# Fitting a nanobody to a YjcQ family protein

How does a binder grip a surface where greasy side chains sit among charged ones? Covering hydrocarbon is usually favorable, but covering a carboxylate strips away its water, and something must make up the loss. That is the problem posed by this site on a YjcQ family protein from Bacillota, and we approach it with a nanobody. Every structure and binding effect described here is a computed prediction, not a measurement.

Here is the target: MAKDDYFVIAYKILAYLYANLKACEDLDVETIMHNSPYIDIGESYWCYIIEHLLKDGYIEGISIKNGLDGFVYISNLDKIRITPLGIEFLKSESTMQKAKDFLKDIKAMIPMI

And here is the starting nanobody: DVQLVESGGGLVQAGGSLRLSCAASGFTMKHYALYWGRQAPGKGREWVSGISSDGSHTAYASSVKGRFTISRDNAKNTLYLQMNNLKPEDTALYYCVKNKEYVVGLELPLDEDAYWGQGTQVTVSS

This is the structural model for those sequences.
Amino acid sequence: MAKDDYFVIAYKILAYLYANLKACEDLDVETIMHNSPYIDIGESYWCYIIEHLLKDGYIEGISIKNGLDGFVYISNLDKIRITPLGIEFLKSESTMQKAKDFLKDIKAMIPMI
Amino acid sequence: DVQLVESGGGLVQAGGSLRLSCAASGFTMKHYALYWGRQAPGKGREWVSGISSDGSHTAYASSVKGRFTISRDNAKNTLYLQMNNLKPEDTALYYCVKNKEYVVGLELPLDEDAYWGQGTQVTVSS
Repeated sequence: MAKDDYFVIAYKILAYLYANLKACEDLDVETIMHNSPYIDIGESYWCYIIEHLLKDGYIEGISIKNGLDGFVYISNLDKIRITPLGIEFLKSESTMQKAKDFLKDIKAMIPMI
Repeated sequence: DVQLVESGGGLVQAGGSLRLSCAASGFTMKHYALYWGRQAPGKGREWVSGISSDGSHTAYASSVKGRFTISRDNAKNTLYLQMNNLKPEDTALYYCVKNKEYVVGLELPLDEDAYWGQGTQVTVSS
């Protein structure tokens, strides 16, 4: 796997959201933004990943609209939460386990879940 | 808390130049598009320029295109506007602007959910 693999980035986002949910702490949206130390990818790819996590039902609390002018609007980004389906995916899916193992192999800092 | 503090305004003769700065805090600047807006005396706010989160794309109002240059230094959390060949009609209070919602577009939707600084006055005498 690579550091920018779809499932590696998805794991990092979902794991952060899940750890934050369990700790009952205020969400730091900046941690999961594109070009952050934790999520070191470009804006366009980040938007693609967020859109598909939402579409697949793994996250909730946000909405994404593509305007007629070509603008992308993400509403309520500070309300983003992992869903029960996202938790199941994070814990049970083989691609998530592979992503976790890859991150451990490269000694990346990831939340304990 | 988001804070936007503009500086660099002043009195300048027509044809002159000024460089505006905006010190940003309370958010990670490199994640967001940023904008300059202005408000002339007795008029509504207008979009002047926008710049993408990484600085790779810029857009300008037709009234300033070719004379103004927007730039950013994400390491210093600073947005800039280089204004050349200034005209009396450029006289306005200039604002640094960040949307509250996440937006990829470069043209600022006016009077919507955005943070506006206190502004810096630019006065162009004839």

Numbering runs sequentially along each chain, without an antibody scheme. At the start, two binder loops do the work. In CDR1, T28, K30, H31 and Y32 meet the target's E30, M33, H34 and N35. In CDR3, E101 through V104 lie along the target from V72 to N76, and Y102 also reaches the target's H34 and E43. We compare each mutant with the baseline, meaning the best design so far.

## H31F

For the H31F mutant, the predicted affinity improves. In CDR1, the histidine hydrogen-bonds to the target's E30 and H34 and rests against M33. Phenylalanine gives up those bonds and lies against the target's E30, M33 and S36. We can infer that a nonpolar ring suits this patch of methionine and glutamate stem well enough to offset the loss. H31F enters the baseline.

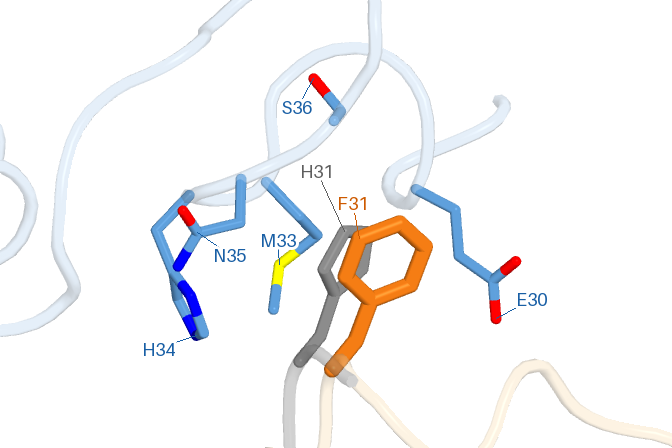
H31F beside target E30, M33, H34 and S36, with the old side chain gray, the new one orange and target residues blue. Throughout, dashed lines are the polar contacts of just the one model drawn; the description keeps to bonds found in a majority of the models.

## H57A

Next comes the binder carrying H57A, which roughly matches the baseline in predicted binding. In this pose, neither histidine nor alanine at this CDR2 position keeps a lasting contact with the target, so there seems little to lose by removing the ring. We keep H57.

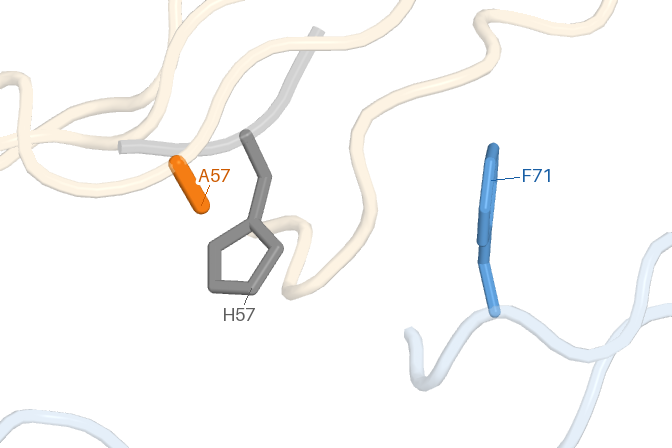
H57A, shown with target F71.

## F31D

With F31D, modelled binding suffers badly. The ring that covers the target's E30, M33 and S36 is gone, and the nanobody can no longer be placed reliably. A plausible reading is that aspartate both removes the packing surface and brings negative charge toward the target's E30. F31 stays.

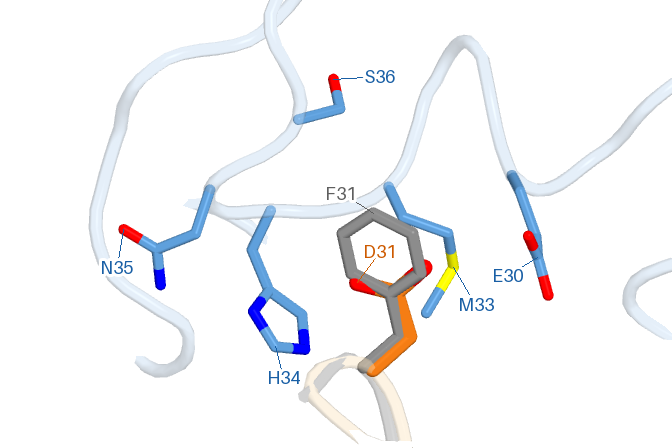
F31D laid onto the earlier design's pose, near target E30, M33 and S36.

## F27P

Predicted binding strength for F27P is lower than for the baseline. Neither residue holds on to the target, but next door in CDR1, T28 loses its hydrogen bond to the target's E30. Perhaps the phenylalanine supports the loop from within, or proline bends it unfavorably. We leave this edit behind.

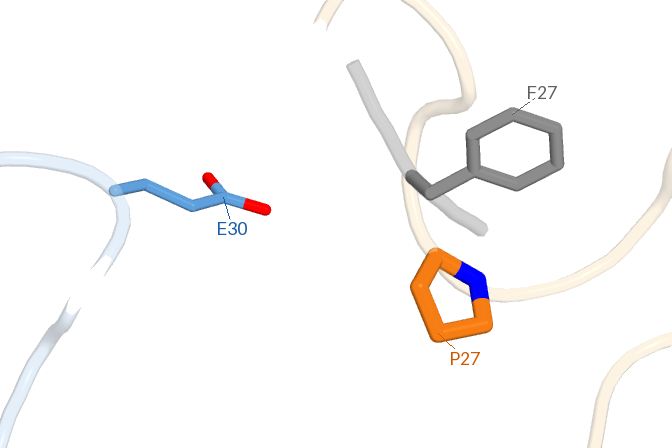
F27P, shown with target E30.

## Y102P

For the Y102P mutant, the computed affinity rises. Notice how much it surrenders: this CDR3 tyrosine presses against the target's M33, W46 and I74 and hydrogen-bonds to H34 and E43. Proline instead meets the target's L77, and the pose shifts.

The binder's S53 now hydrogen-bonds to target H34 and E43, although binder D54 comes close to the like charge of E43. Binder T28 and V104 lose their hydrogen bonds to target E30 and V72, and binder E101 leaves target S75. The gain probably belongs to the whole rearrangement, which brings CDR2 into play. Y102P joins H31F in the baseline.

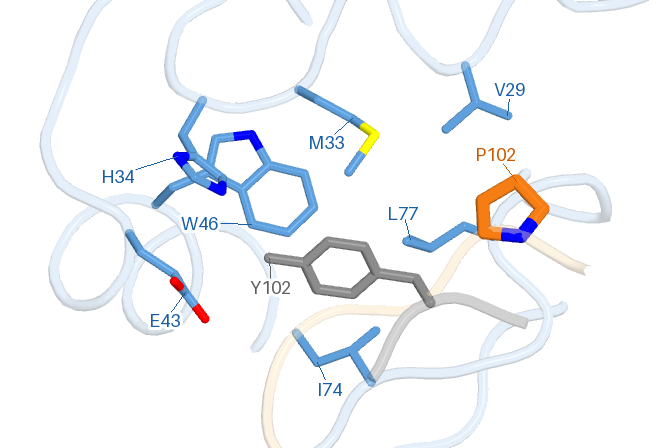
Y102P among target M33, H34, E43, W46, I74 and L77.

## T28N/V103I

Now take the binder carrying T28N/V103I, which is predicted to underperform the baseline. Binder position 28 only grazes the target's E30 either way, and position 103 stays against target Y73 and S75. Elsewhere, binder S53 loses its hydrogen bond to target E43, and binder E107 comes off target K65. This mutant alone cannot tell us which edit is responsible, and neither is kept.

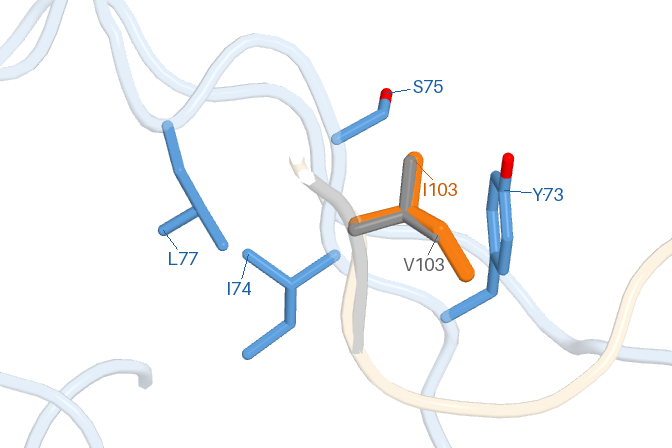
The V103I edit beside target Y73 and S75.

## Y35E/D54S/G105D

As for Y35E/D54S/G105D, predicted binding falls sharply, and the nanobody sits differently. In CDR1, position 35 trades a faint touch on target L68 for a salt bridge with K65. In CDR2, serine keeps a hydrogen bond to target E43 without the aspartate's charge. In CDR3, G105 has a backbone hydrogen bond to that same glutamate, while D105 finds no stable partner. Attractive local contacts apparently cannot compensate for the overall change, and the baseline stands.

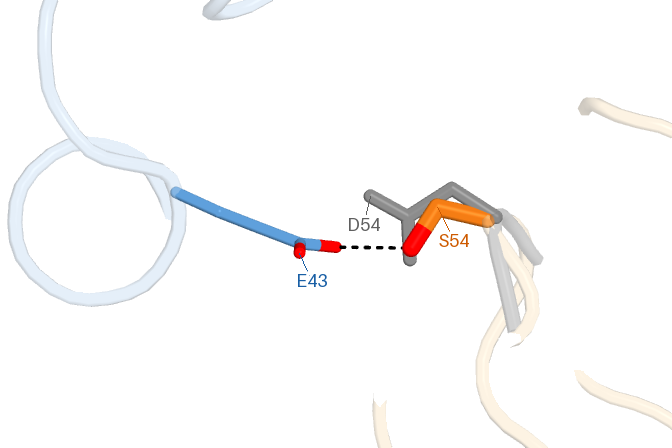
The D54S edit near target E43, with the old binder laid onto the new pose.

## H57R/V103I

The H57R/V103I mutant is expected to bind more weakly than the baseline. Since the pose shifted with Y102P, the binder's H57 hydrogen-bonds to target S44 and leans on F71. Arginine keeps the F71 contact and forms salt bridges with target E43 and D69. I103 still meets target Y73 and S75, but binder E107 again leaves target K65. That repeated loss casts suspicion on the shared edit, V103I. The pair is set aside.

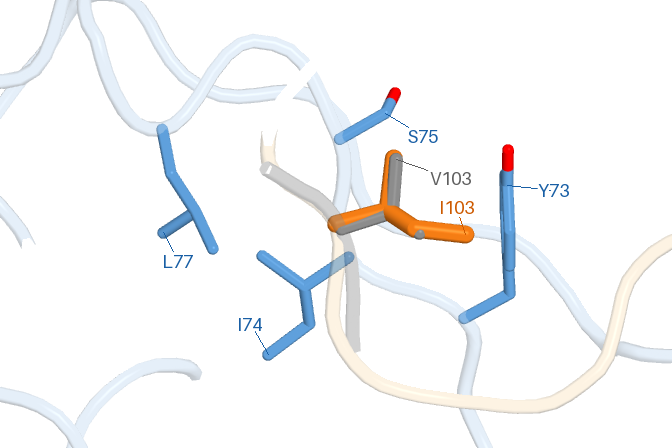
The V103I edit of this pair, with target Y73, I74, S75 and L77.

## V103I

For V103I alone, the predicted affinity declines. Isoleucine touches the same target residues as valine, Y73 and S75, and binder T28 even regains its hydrogen bond to target E30. Yet binder E107 once more loses its packing against target K65. The likely explanation is a close fit, where one extra carbon displaces another part of CDR3. We keep valine.

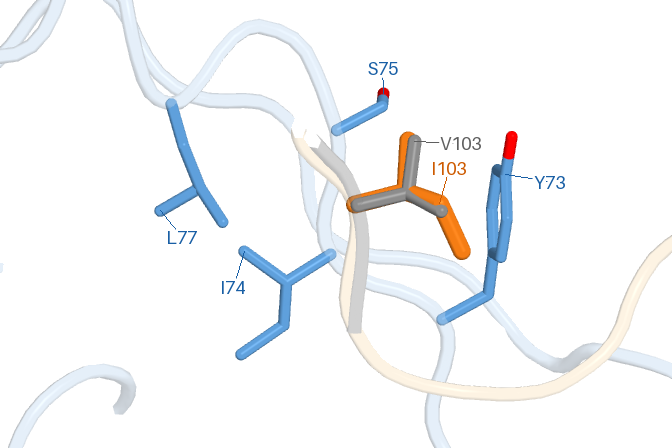
V103I on its own, against target Y73 and S75.

## E107R

Here is the binder carrying E107R, which falls far short of the baseline in modelled binding. The CDR3 glutamate lies against the target's K65 and Y73, and with arginine no dependable pose emerges. A longer, positive side chain presumably fares poorly beside that lysine. E107 remains.

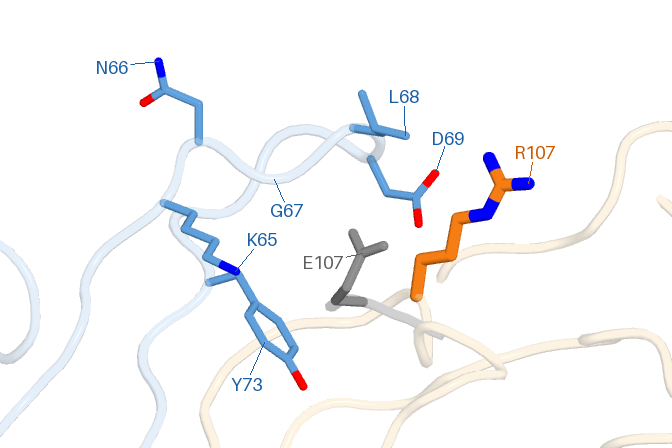
E107R near target K65, D69 and Y73.

## L106G

In the case of L106G, predicted binding suffers severely. This CDR3 leucine holds the target's L68 through both packing and backbone hydrogen bonding. With glycine, the nanobody's placement becomes uncertain. Glycine could in principle make the same backbone bond, so the lost side chain and added flexibility are the likelier causes. We retain L106.

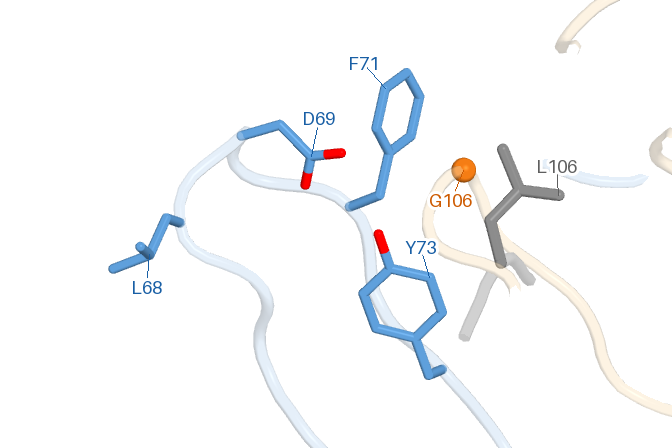
L106G beside target L68, F71 and Y73.

## T28N/A33P/H57R

Computed binding strength for T28N/A33P/H57R is higher than for the baseline. In CDR1, position 28 still only brushes target E30, and position 33 has no steady contact before or after. R57 exchanges the histidine's hydrogen bond to target S44 for salt bridges with E43 and D69, while staying against F71.

Elsewhere, binder N99 gains a hydrogen bond to target Y73 and binder P102 reaches target V29, while binder S53 loses its bond to target E43 and binder L108 leaves target L68. Arginine between acids is an appealing explanation, but proline may also shape CDR1, and we cannot divide the credit. All three edits enter the baseline.

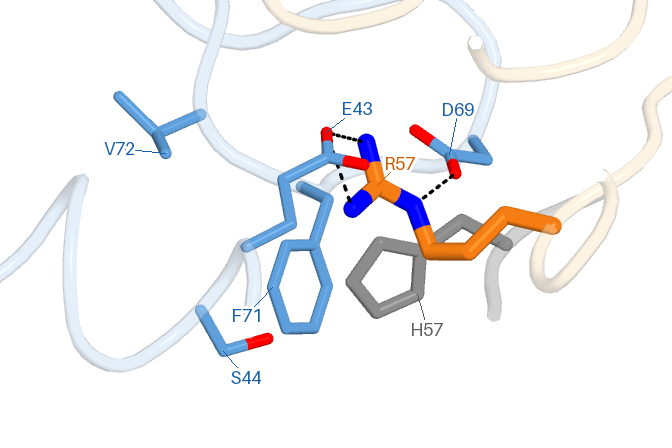
The H57R edit among target E43, S44, D69 and F71.

## Y32F/S53T/G105L

For the Y32F/S53T/G105L mutant, the predicted affinity drops steeply. In the baseline, Y32 skims target E30, S53 hydrogen-bonds to target H34, and G105 lies lightly against target E43, V72 and Y73. The mutant has no trustworthy pose to inspect. Leucine may be too bulky for the glycine's place, but with an edit in every CDR that is a guess. None carries forward.

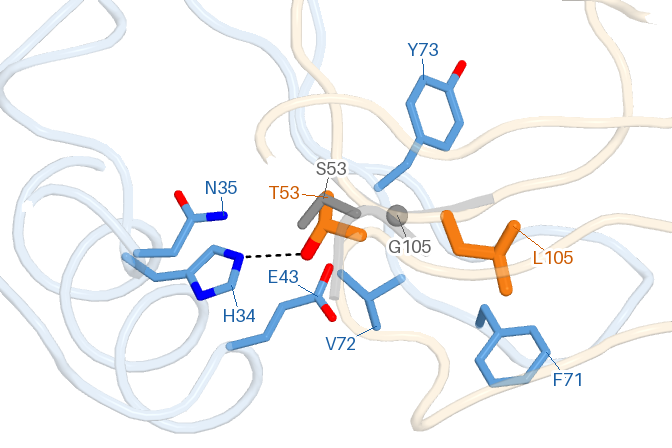
The G105L and S53T edits, with target H34, E43, V72 and Y73.

## F31K/E101Q/V103T

Consider the binder carrying F31K/E101Q/V103T, which trails the baseline by a wide margin in predicted binding. K31 forms a salt bridge with target E30 but loses the ring's packing across E30, M33, N35 and S36. Q101 rests on target D78 without charge repulsion, though the bond to the target's N76 backbone goes. T103 keeps valine's partners, target Y73 and S75.

Binder K30 and S53 lose their hydrogen bonds to target N35 and H34, while binder Y32 and P102 gain contacts with target E30 and M33. Losing the ring may be costly, as F31D suggests, but it is not isolated here. The baseline is unchanged.

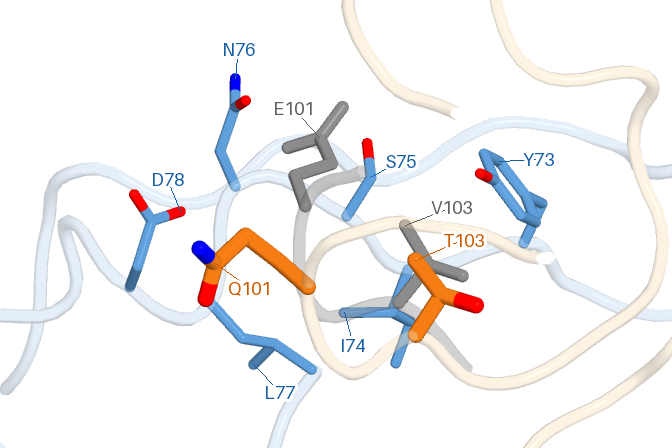
The V103T and E101Q edits along target Y73, S75, N76 and D78.

## S53D/R57E

With S53D/R57E, computed binding deteriorates greatly. D53 preserves the hydrogen bond to target H34 and E57 still touches target F71, but the arginine's salt bridges vanish, and both new carboxylates sit near target E43. Binder N99 also loses its bond to target Y73. With D54 already in CDR2, this looks like too much negative charge in one place. We keep S53 and R57.

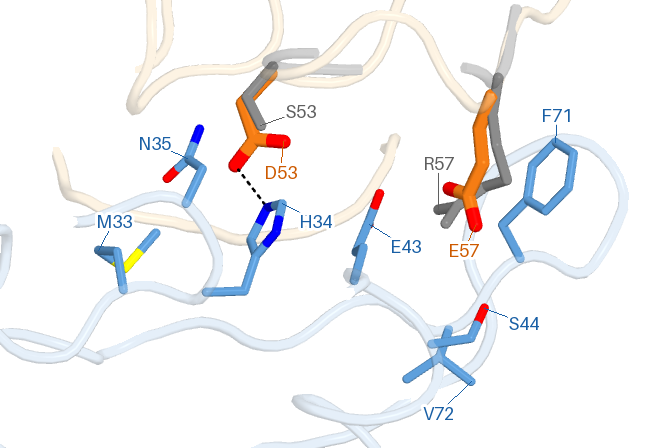
R57E and S53D near target H34, E43 and F71.

## N28S/E101L/V103I

Predicted binding strength for N28S/E101L/V103I is far below the baseline's. Binder position 28 remains at the fringe of target E30. L101 removes the like charge near target D78, but hardly reaches that residue and forfeits the hydrogen bond to the N76 backbone. I103 stays on target Y73 and S75, while binder N99 loses its bond to Y73 and binder P102 leaves target L77. V103I probably contributes, given its earlier result. We adopt none of these.

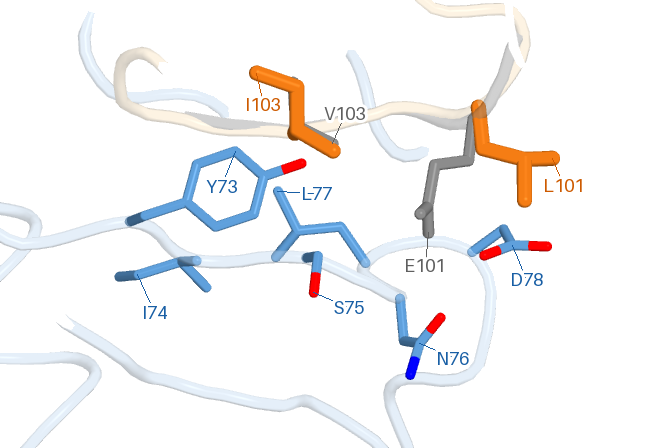
The V103I and E101L edits, with target Y73, S75, N76, L77 and D78.

## R57W

For the R57W mutant, the modelled affinity declines. Tryptophan spreads over the target's S44, F71 and V72 but cannot form arginine's salt bridges with E43 and D69. New hydrogen bonds from binder Y32 and S53 to target E30 and E43 do not make up the difference. Complementary charge seems worth more here than aromatic surface, and R57 stays.

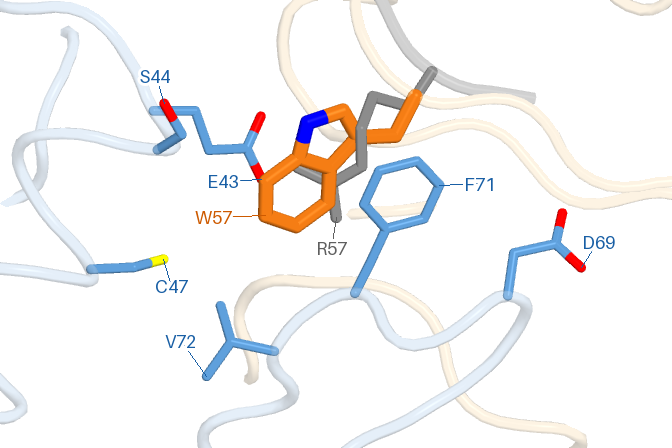
R57W among target E43, S44, D69, F71 and V72.

## S52N/E112D

We turn to the binder carrying S52N/E112D, which is predicted to outperform the baseline. In CDR2, serine scarcely reaches target E43, whereas the longer asparagine hydrogen-bonds to it. Position 112, in CDR3, has no lasting target contact in either form. Binder Y32 also settles against target E30 with a hydrogen bond, and binder P102 gains a backbone hydrogen bond with target L77. A neutral donor for E43 is the more visible explanation, although neither edit is tested alone. Both are kept.

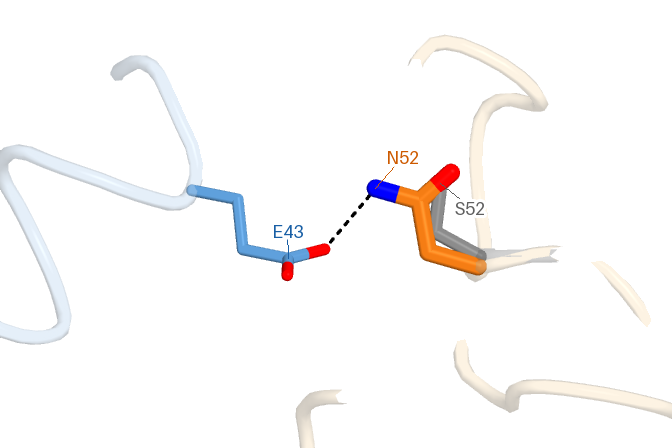
The S52N edit beside target E43.

## T28N/H31F/A33P/S52N/H57R/Y102P/E112D

Together, these edits give the best design overall. Its predicted binding is far better than the starting nanobody's, and its interface is modelled with confidence.

Its sequence is: DVQLVESGGGLVQAGGSLRLSCAASGFNMKFYPLYWGRQAPGKGREWVSGINSDGSRTAYASSVKGRFTISRDNAKNTLYLQMNNLKPEDTALYYCVKNKEPVVGLELPLDDDAYWGQGTQVTVSS

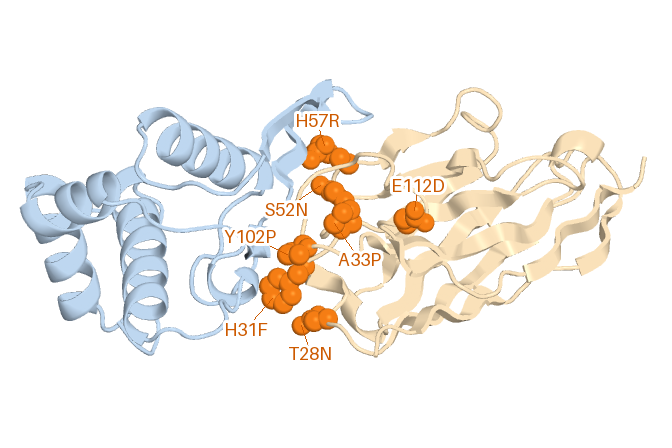
The whole final complex, with the target pale blue, the binder pale orange and side chains that differ from the start as orange spheres.

So what does this target want? In CDR1, the predictions favor a nonpolar ring at position 31, with Y32 beside it, covering the target's E30 and M33. In CDR2, they favor neutral hydrogen-bonding side chains at 52 and 53, facing target E43 and H34, and arginine at 57 to pair with target E43 and D69.

In CDR3, the favored arrangement is compact and mostly nonpolar. P102 meets target V29 and L77, V103 fits against target Y73 and S75, and V104 sits among target M33, W46 and L77. After G105, L106 holds target L68, and E107 supplies an acid for target K65. The edits at binder positions 28, 33 and 112 make little or no contact, and their individual value is unknown.

The predictions argue against adding acids near the target's E30 or E43, placing a positive charge by its K65, enlarging binder V103, stripping the side chain from L106, or putting proline at binder position 27. They also favor judging each contact in the context of the whole interface, since a new salt bridge can accompany weaker predicted binding when packing is lost or the pose changes.